# Fitting an antibody to a Fictibacillus L,D-transpeptidase domain

How do you grip a surface that mixes exposed charges with oily side chains? Polar groups need partners to replace the water they give up, while nonpolar groups need a close fit. The L,D-TPase catalytic domain-containing protein from Fictibacillus poses both problems to our binder, an antibody Fv. All structures and outcomes here are computed predictions, plausible but not checked by measurement.

Target sequence: MPAVIGKNGISPAKKEGDGKSPAGIYDIGRSFGTVKKPSGITLKYTKTDQYDYWVDDVTSKDYNKWIVYKGDPNKRWKSFERMQLEPLYHYGAVIEYNMDPIVKGDGSAIFFHVWRASDKPTAGCTATSKENVLQLLRWMDPSKKPVFIQGTEKQMKEMY

Starting design: VH: EVQLVQSGAEVKKPGESLKISCKGSGYTSTTYGIGWVRQMPGKGLEWMGMIIPIISNTRYSPSFQGQVTISADKSITTAYLQWSSLKASDTAMYYCARMKLHNLLPYFDPWGQGTLVTVSS VL: DIVMTQTPLSSPVTLGQPASISCRSSQSLLLENVVILLSWLQQRPGQPPRLLIYKASNRASGVPDRFSGSGAGTDFTLKISRVEAEDVGVYYCMQTYKLPYTFGGGTKVEIK

Predicted structure:
Amino acid sequence: MPAVIGKNGISPAKKEGDGKSPAGIYDIGRSFGTVKKPSGITLKYTKTDQYDYWVDDVTSKDYNKWIVYKGDPNKRWKSFERMQLEPLYHYGAVIEYNMDPIVKGDGSAIFFHVWRASDKPTAGCTATSKENVLQLLRWMDPSKKPVFIQGTEKQMKEMY
Amino acid sequence: EVQLVQSGAEVKKPGESLKISCKGSGYTSTTYGIGWVRQMPGKGLEWMGMIIPIISNTRYSPSFQGQVTISADKSITTAYLQWSSLKASDTAMYYCARMKLHNLLPYFDPWGQGTLVTVSS
Amino acid sequence: DIVMTQTPLSSPVTLGQPASISCRSSQSLLLENVVILLSWLQQRPGQPPRLLIYKASNRASGVPDRFSGSGAGTDFTLKISRVEAEDVGVYYCMQTYKLPYTFGGGTKVEIK
């Protein structure tokens, strides 16, 4: 299944804004999309609306969190993602990188989502076609404890 | 609260087998490893090996390779340390610890309470 | 294997005074010029080890701010700014940069 990753490759030593995807073994968080939950998805699924944000402001206590907020986000955070407005978040899931504990500056907003194109890298997320994202979301059964594993064979061998 | 609870103290004779356990609770994440650490009486800490249960990956320190078996149950909530034939020199305190994988690579938190194994004739 | 050398072996300290513990690794613990894979553990008498510091300088949850870690490359330091009675015990550094993971020999902190 073809996929694209961060423009600066895969690293176990990621930082905010470095253009790298995280190497390692990660939990899969909630799934999400801009539409009603497609049939066959058993992951927790959030249909996004205008109040859904992911905060990537390294100076905020909300860094690397999904926040529901009805006020003006520009008065609260220096930087954030509008989850409903990003066309690439039509379907996706949270890759739980840097979330237990959250370390400010180690990287944020790492998702599995729809790609812009098969030859366009991301800023750190992992992406594939819309059809493949949906297929993977349907495959993921929370009772089977699915995990996200990313890295080169060399990295995985040396890290684990 | 995240906890690792180990099986109780053991008094054994040389040549006997033993399997001690480390059960995790208070977390739902599956992206962790369980390491085993030996502390001989009055001595420091020695890393024996670890298992990452979700991918069935087991790694041993060279000093312990072939001397013990590290495993986990099918539910992946309990890890085990096992000897097929104990020696008097296996008398020690044995700790398990959870290796966190979520952020940049591993450190161990929390630690189990320890299992004292006494091997004497 | 990466050898971890701690000094001093024993550190008797007057209550309320600072303590400083050194750890030296036989090779750099700095991964990709970004992260240092060095932890500090505390073992109080009769208790299991407890994580104090991870990634050289980050305090674990619930660890008092009188504990601080520093260092880069191969030389690392744990400081206790004001030693309290509950700080008595043995402190270990541990590297998780490369398998097999290894510990320092330990430093006993005790009250004079």

Binder residues are labelled HC (heavy chain) or LC (light chain), and unlabelled residues belong to the target. Numbering runs sequentially along each chain. The parent is the best design so far.

## 1. HC T31N, L101F and N103W with LC L99Y

Problem: HC Thr31 lies against target Ile25, Tyr26 and Val147 and hydrogen-bonds to Asp27. HC Leu101 touches Ile25 and Tyr160, HC Asn103 bonds to the Asn98 backbone, and LC Leu99 grazes Tyr160. With all four mutated, does the binder hold on any differently?

Solution: Yes, its predicted hold weakens, so the parent stays. The variant has no reliable pose, and no single mutation can be blamed.

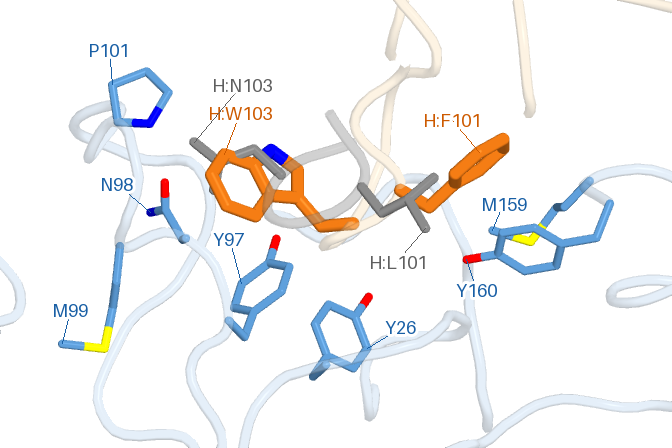
HC N103W and L101F near target Tyr97, Asn98 and Tyr160, with old side chains gray, new ones orange and target residues blue. The close-ups each come from a single predicted structure, whose polar contacts are dashed; the text counts only contacts that most of the models share.

## 2. LC K55W

Problem: LC Lys55 forms a salt bridge with target Asp106. Up, down or flat: how does tryptophan affect binding?

Solution: Down, in the prediction, and the parent stands. The new contacts are uncertain, but a neutral ring cannot replace the charge pair, which may explain the drop.

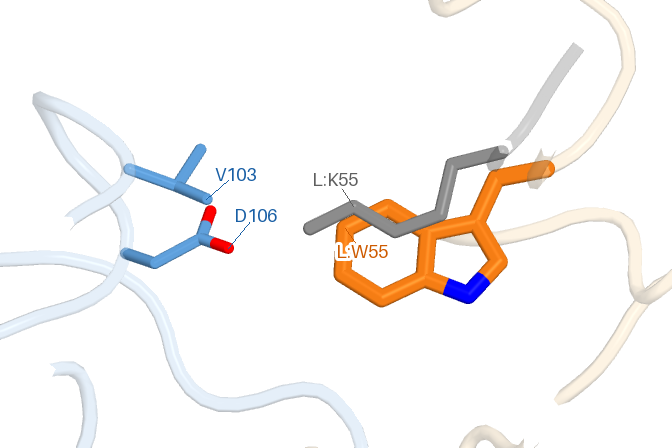
LC K55W beside target Val103 and Asp106.

## 3. HC I52P and R59E

Problem: HC Ile52 and HC Arg59 both rest on target Tyr160, and the arginine also hydrogen-bonds to the backbones of Lys157 and Tyr160. Do these mutations bring stronger binding than the parent's?

Solution: No, modelled binding weakens, and both are dropped. No clear pose emerges. Glutamate cannot donate arginine's hydrogen bonds and proline may distort the backbone, so either could be responsible.

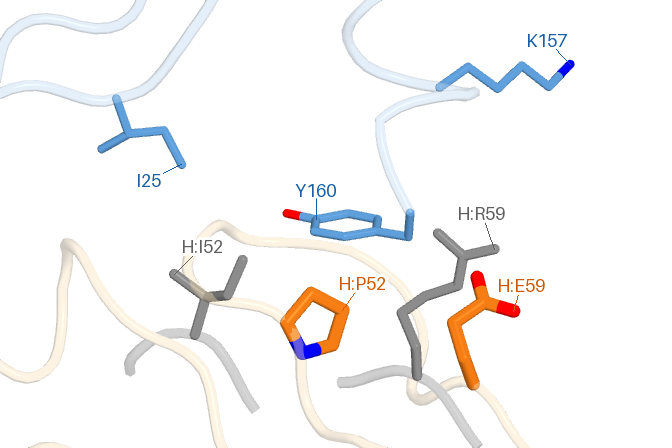
HC R59E and I52P with target Ile25, Lys157 and Tyr160.

## 4. LC E32T

Problem: LC Glu32 hydrogen-bonds to target Ser11 and touches Pro12. Claim: the threonine variant binds better than the parent. Agree or disagree?

Solution: Disagree; it is predicted to bind worse, so glutamate stays. The geometry is unresolved, but threonine may be too short to reach Ser11.

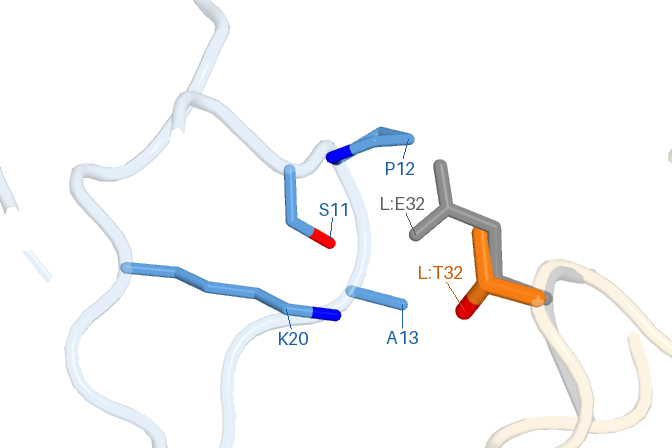
LC E32T near target Ser11, Pro12 and Ala13.

## 5. HC S29F

Problem: HC Ser29, in CDR-H1, hydrogen-bonds to target Asp27. Is phenylalanine harmful or helpful to the complex?

Solution: Harmful, by prediction, and serine remains. The variant cannot be placed reliably. Exchanging a small hydroxyl for a bulky ring probably deprives Asp27 of a partner.

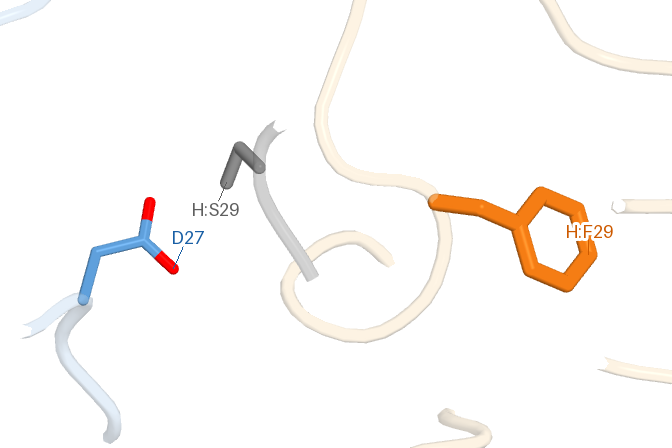
HC S29F, laid onto the parent's pose, beside target Asp27.

## 6. HC H102L with LC E32F

Problem: HC His102 hydrogen-bonds to target Asp27 and touches Asp100, while LC Glu32 bonds to Ser11. If we swap in two nonpolar side chains, does the hold change?

Solution: Yes, it is expected to loosen, and neither mutation is kept. Without a dependable pose, we can only suspect the loss of hydrogen-bonding groups at one or both sites.

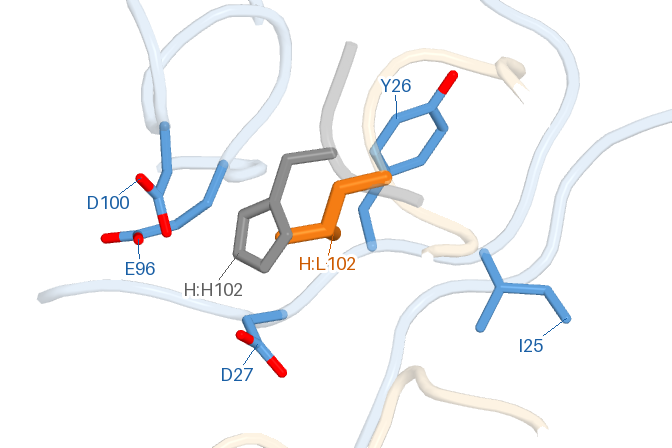
HC H102L near target Tyr26, Asp27 and Asp100.

## 7. HC L101W

Problem: HC Leu101, in CDR-H3, lies against target Ile25 and Tyr160. Does tryptophan send binding up, down or leave it flat?

Solution: Up, as computed, and this variant becomes the parent. HC Trp101 keeps the Tyr160 contact but leaves Ile25. Elsewhere, HC Tyr32 gains a hydrogen bond to Asp100 and HC Asn103 meets Tyr97, while HC His102 loses its bond to Asp27. The broad ring may suit Tyr160 and reseat the loop.

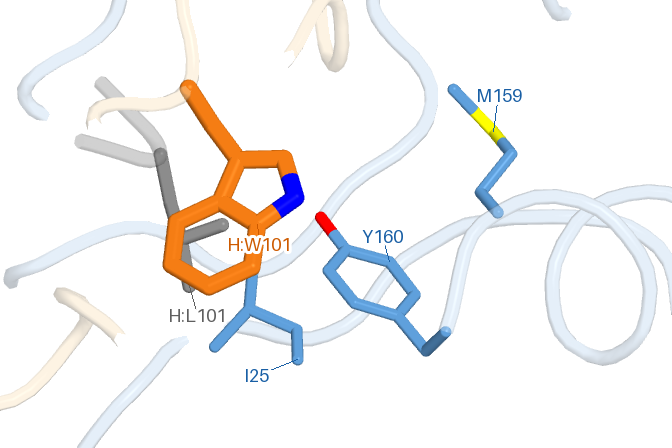
HC L101W with target Ile25, Met159 and Tyr160.

## 8. HC L104D with LC V34P

Problem: HC Leu104 touches target Pro12, and LC Val34 touches Ala13 and Lys15. Does this pair of mutations strengthen binding?

Solution: No, predicted binding weakens greatly, and the parent stays. The new arrangement is uncertain. A charge beside nonpolar Pro12 could be costly, as could a proline constraining CDR-L1.

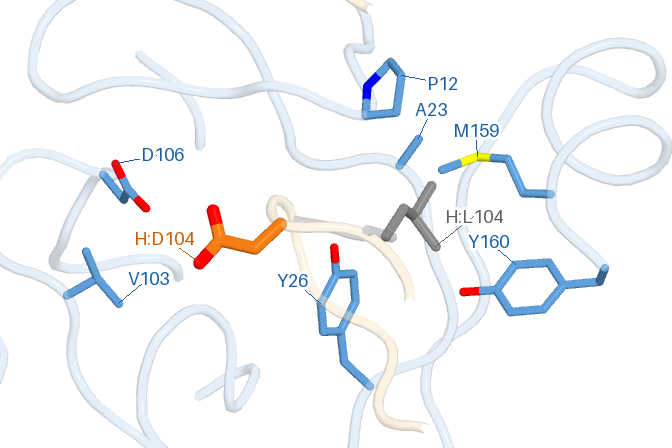
HC L104D, overlaid on the parent's pose, near target Pro12, Tyr26 and Met159.

## 9. HC H102N with LC T96G

Problem: HC His102 now only brushes target Asn98, Pro101 and Val103, and LC Thr96 has no lasting target contact. Claim: this variant outbinds the parent. Agree or disagree?

Solution: Agree, it is modelled to bind better, and both mutations carry forward. Contacts at the two sites are unchanged. LC Glu32 picks up Ala13, and the HC Thr30 backbone loses a hydrogen bond to Asp27. These shifts do not explain the gain.

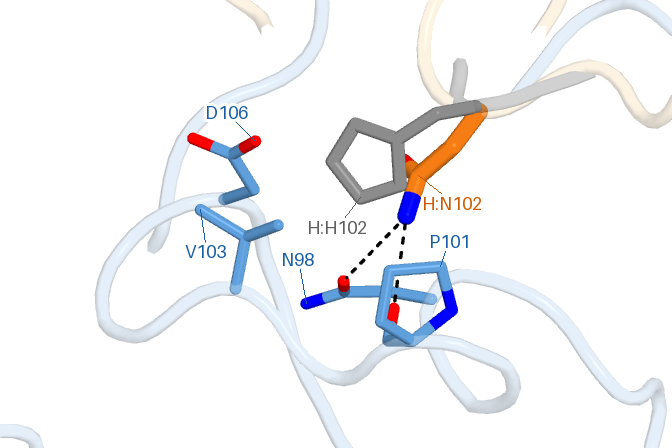
HC H102N near target Asn98, Pro101 and Val103.

## 10. HC T31A

Problem: HC Thr31 sits against target Ile25, Tyr26, Asp27 and Val147. Is alanine harmful or helpful?

Solution: Neither; the prediction is roughly neutral, so the parent stays. HC Ala31 gives up Val147, and HC Ile55 leaves Ile25. However, Asp27 gains hydrogen bonds from the alanine's backbone and from HC Thr30, plausibly offsetting the lost packing.

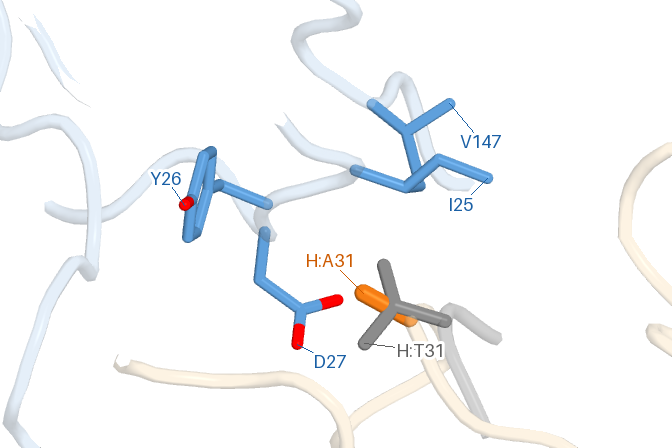
HC T31A with target Ile25, Tyr26, Asp27 and Val147.

## 11. HC N103D and L104I

Problem: HC Asn103 hydrogen-bonds to target Tyr97, Asp106 and the Lys14 backbone. HC Leu104 touches Pro12 and Met159. With both mutated, does the binder hold on differently?

Solution: Yes, its computed hold is far weaker, and the variant is discarded. No trustworthy pose results. Aspartate may repel Asp106, though this pair cannot separate that effect from isoleucine's different branching.

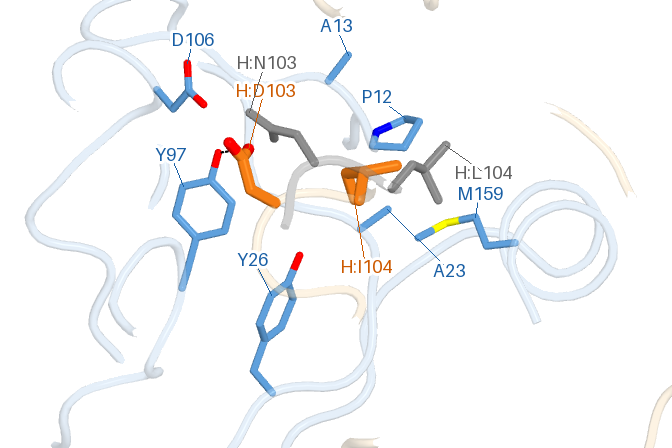
HC N103D and L104I near target Pro12, Tyr97 and Asp106.

## 12. HC Y107V

Problem: HC Tyr107 leans on target Pro101. Up, down or flat: what does valine do to binding?

Solution: Flat, in the model, leaving the parent in place. HC Val107 makes no stable target contact, and HC Lys100 loses a salt bridge to Asp100, while HC Asn102 gains contact with Tyr26. The ring appears dispensable.

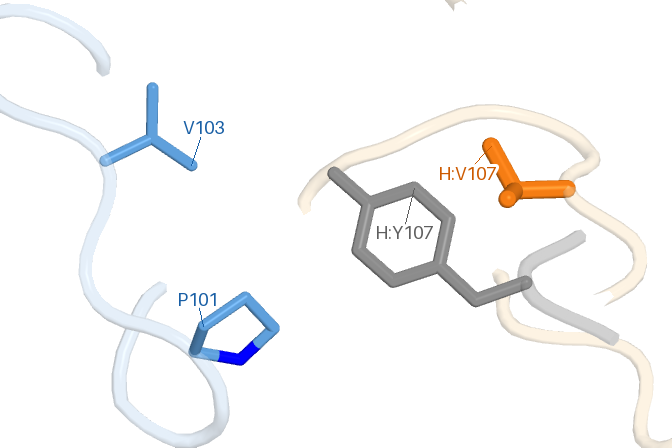
HC Y107V beside target Pro101 and Val103.

## 13. HC N103D

Problem: HC Asn103, the partner of target Lys14, Tyr97 and Asp106, now changes alone. Does aspartate bring stronger binding?

Solution: No, expected binding falls steeply, so asparagine stays. Although the pose is unresolved, this mutation alone suffices for a large loss. Aspartate has nearly the same shape, which points to the missing hydrogen-bond donor and a negative charge near Asp106.

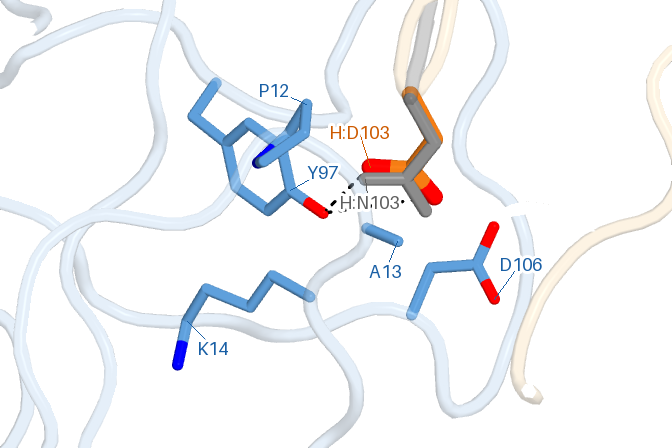
HC N103D with target Lys14, Tyr97 and Asp106.

## 14. HC I52L and Y107V

Problem: HC Ile52 contacts target Tyr160, and HC Tyr107 contacts Pro101. Claim: mutating both improves on the parent. Agree or disagree?

Solution: Agree, predicted binding improves, giving a new parent. HC Leu52 still meets Tyr160, while HC Val107 lets go of Pro101. HC Asn102 gains a backbone-to-backbone hydrogen bond with Asn98, and HC Leu104 reaches Lys14 and Tyr97. Since HC Y107V alone is neutral, leucine probably makes the difference, by itself or together with valine, perhaps by fitting Tyr160 better.

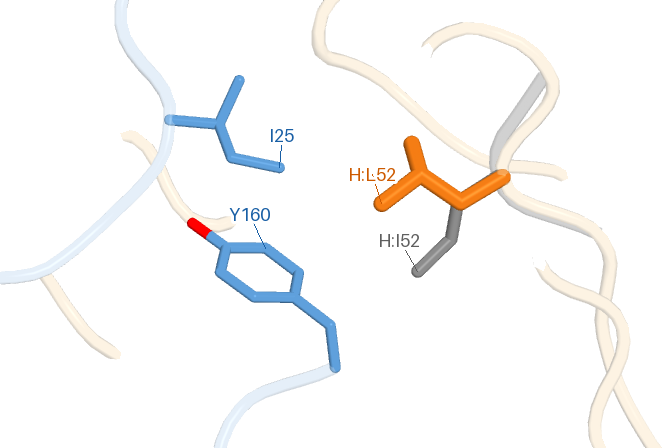
HC I52L beside target Ile25 and Tyr160.

## 15. HC T31A, I54V, L104G and V107R

Problem: HC Thr31 touches target Ile25, Tyr26 and Asp27, and HC Ile54 touches Val147. HC Leu104 covers Pro12, Ala13, Lys14 and Tyr97, while HC Val107 has no steady partner on the target. Are these four mutations harmful or helpful?

Solution: Helpful, as modelled, and all are kept. HC Ala31 and HC Val54 retain those contacts, and the backbones of HC Ala31 and HC Thr30 bond to Asp27. HC Gly104 trades side-chain packing for a backbone hydrogen bond with Pro12, and HC Arg107 reaches Pro101. Framework residues HC Ser75 and HC Ile76 engage Lys145, while HC Tyr32 releases Asp100 and HC Asn102 releases Asn98 and Asp100. Smaller side chains may let the backbones approach, but no single mutation can take the credit.

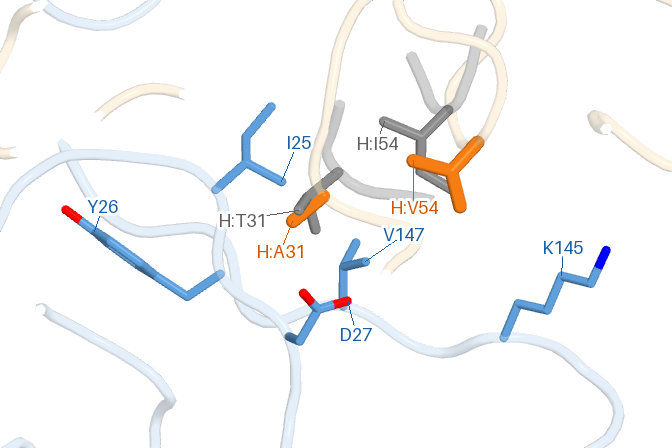
HC T31A and I54V near target Ile25, Asp27, Lys145 and Val147.

## What this target wants

The last variant is the best overall and is predicted to bind far better than the start. It carries HC T31A, I52L, I54V, L101W, H102N, L104G and Y107R, plus LC T96G.

Final design: VH: EVQLVQSGAEVKKPGESLKISCKGSGYTSTAYGIGWVRQMPGKGLEWMGMILPVISNTRYSPSFQGQVTISADKSITTAYLQWSSLKASDTAMYYCARMKWNNGLPRFDPWGQGTLVTVSS VL: DIVMTQTPLSSPVTLGQPASISCRSSQSLLLENVVILLSWLQQRPGQPPRLLIYKASNRASGVPDRFSGSGAGTDFTLKISRVEAEDVGVYYCMQGYKLPYTFGGGTKVEIK

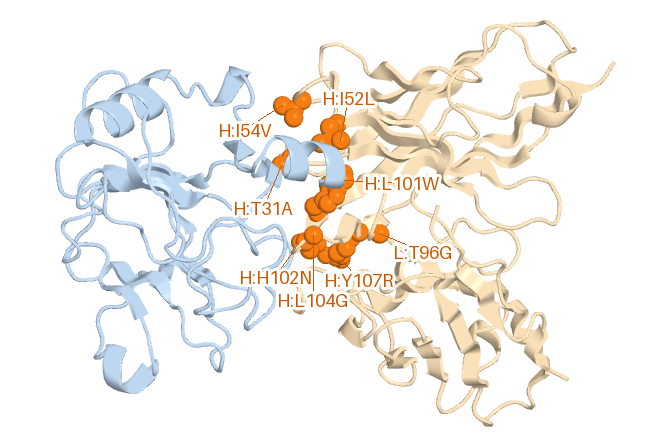
The whole final complex, with the target pale blue, the binder pale orange and side chains that differ from the start as orange spheres.

The predictions favor nonpolar packing around target Tyr160 from HC Trp101 and HC Leu52, with HC Arg59 bonding to the nearby backbone. They also favor matched polar partners: HC Ser29 for Asp27, LC Glu32 for Ser11, LC Lys55 for Asp106 and, most clearly, the neutral amide of HC Asn103 for Tyr97 and the Lys14 backbone. Small residues at HC 31 and HC 104 suit backbone hydrogen bonding, at least in the combination tried.

They argue against an acid at HC 103, bulky rings in place of HC Ser29 or LC Lys55, and shortening LC Glu32. Prolines at HC 52 or LC 34 and acids at HC 59 or HC 104 are also suspect, though each is tested only alongside another mutation.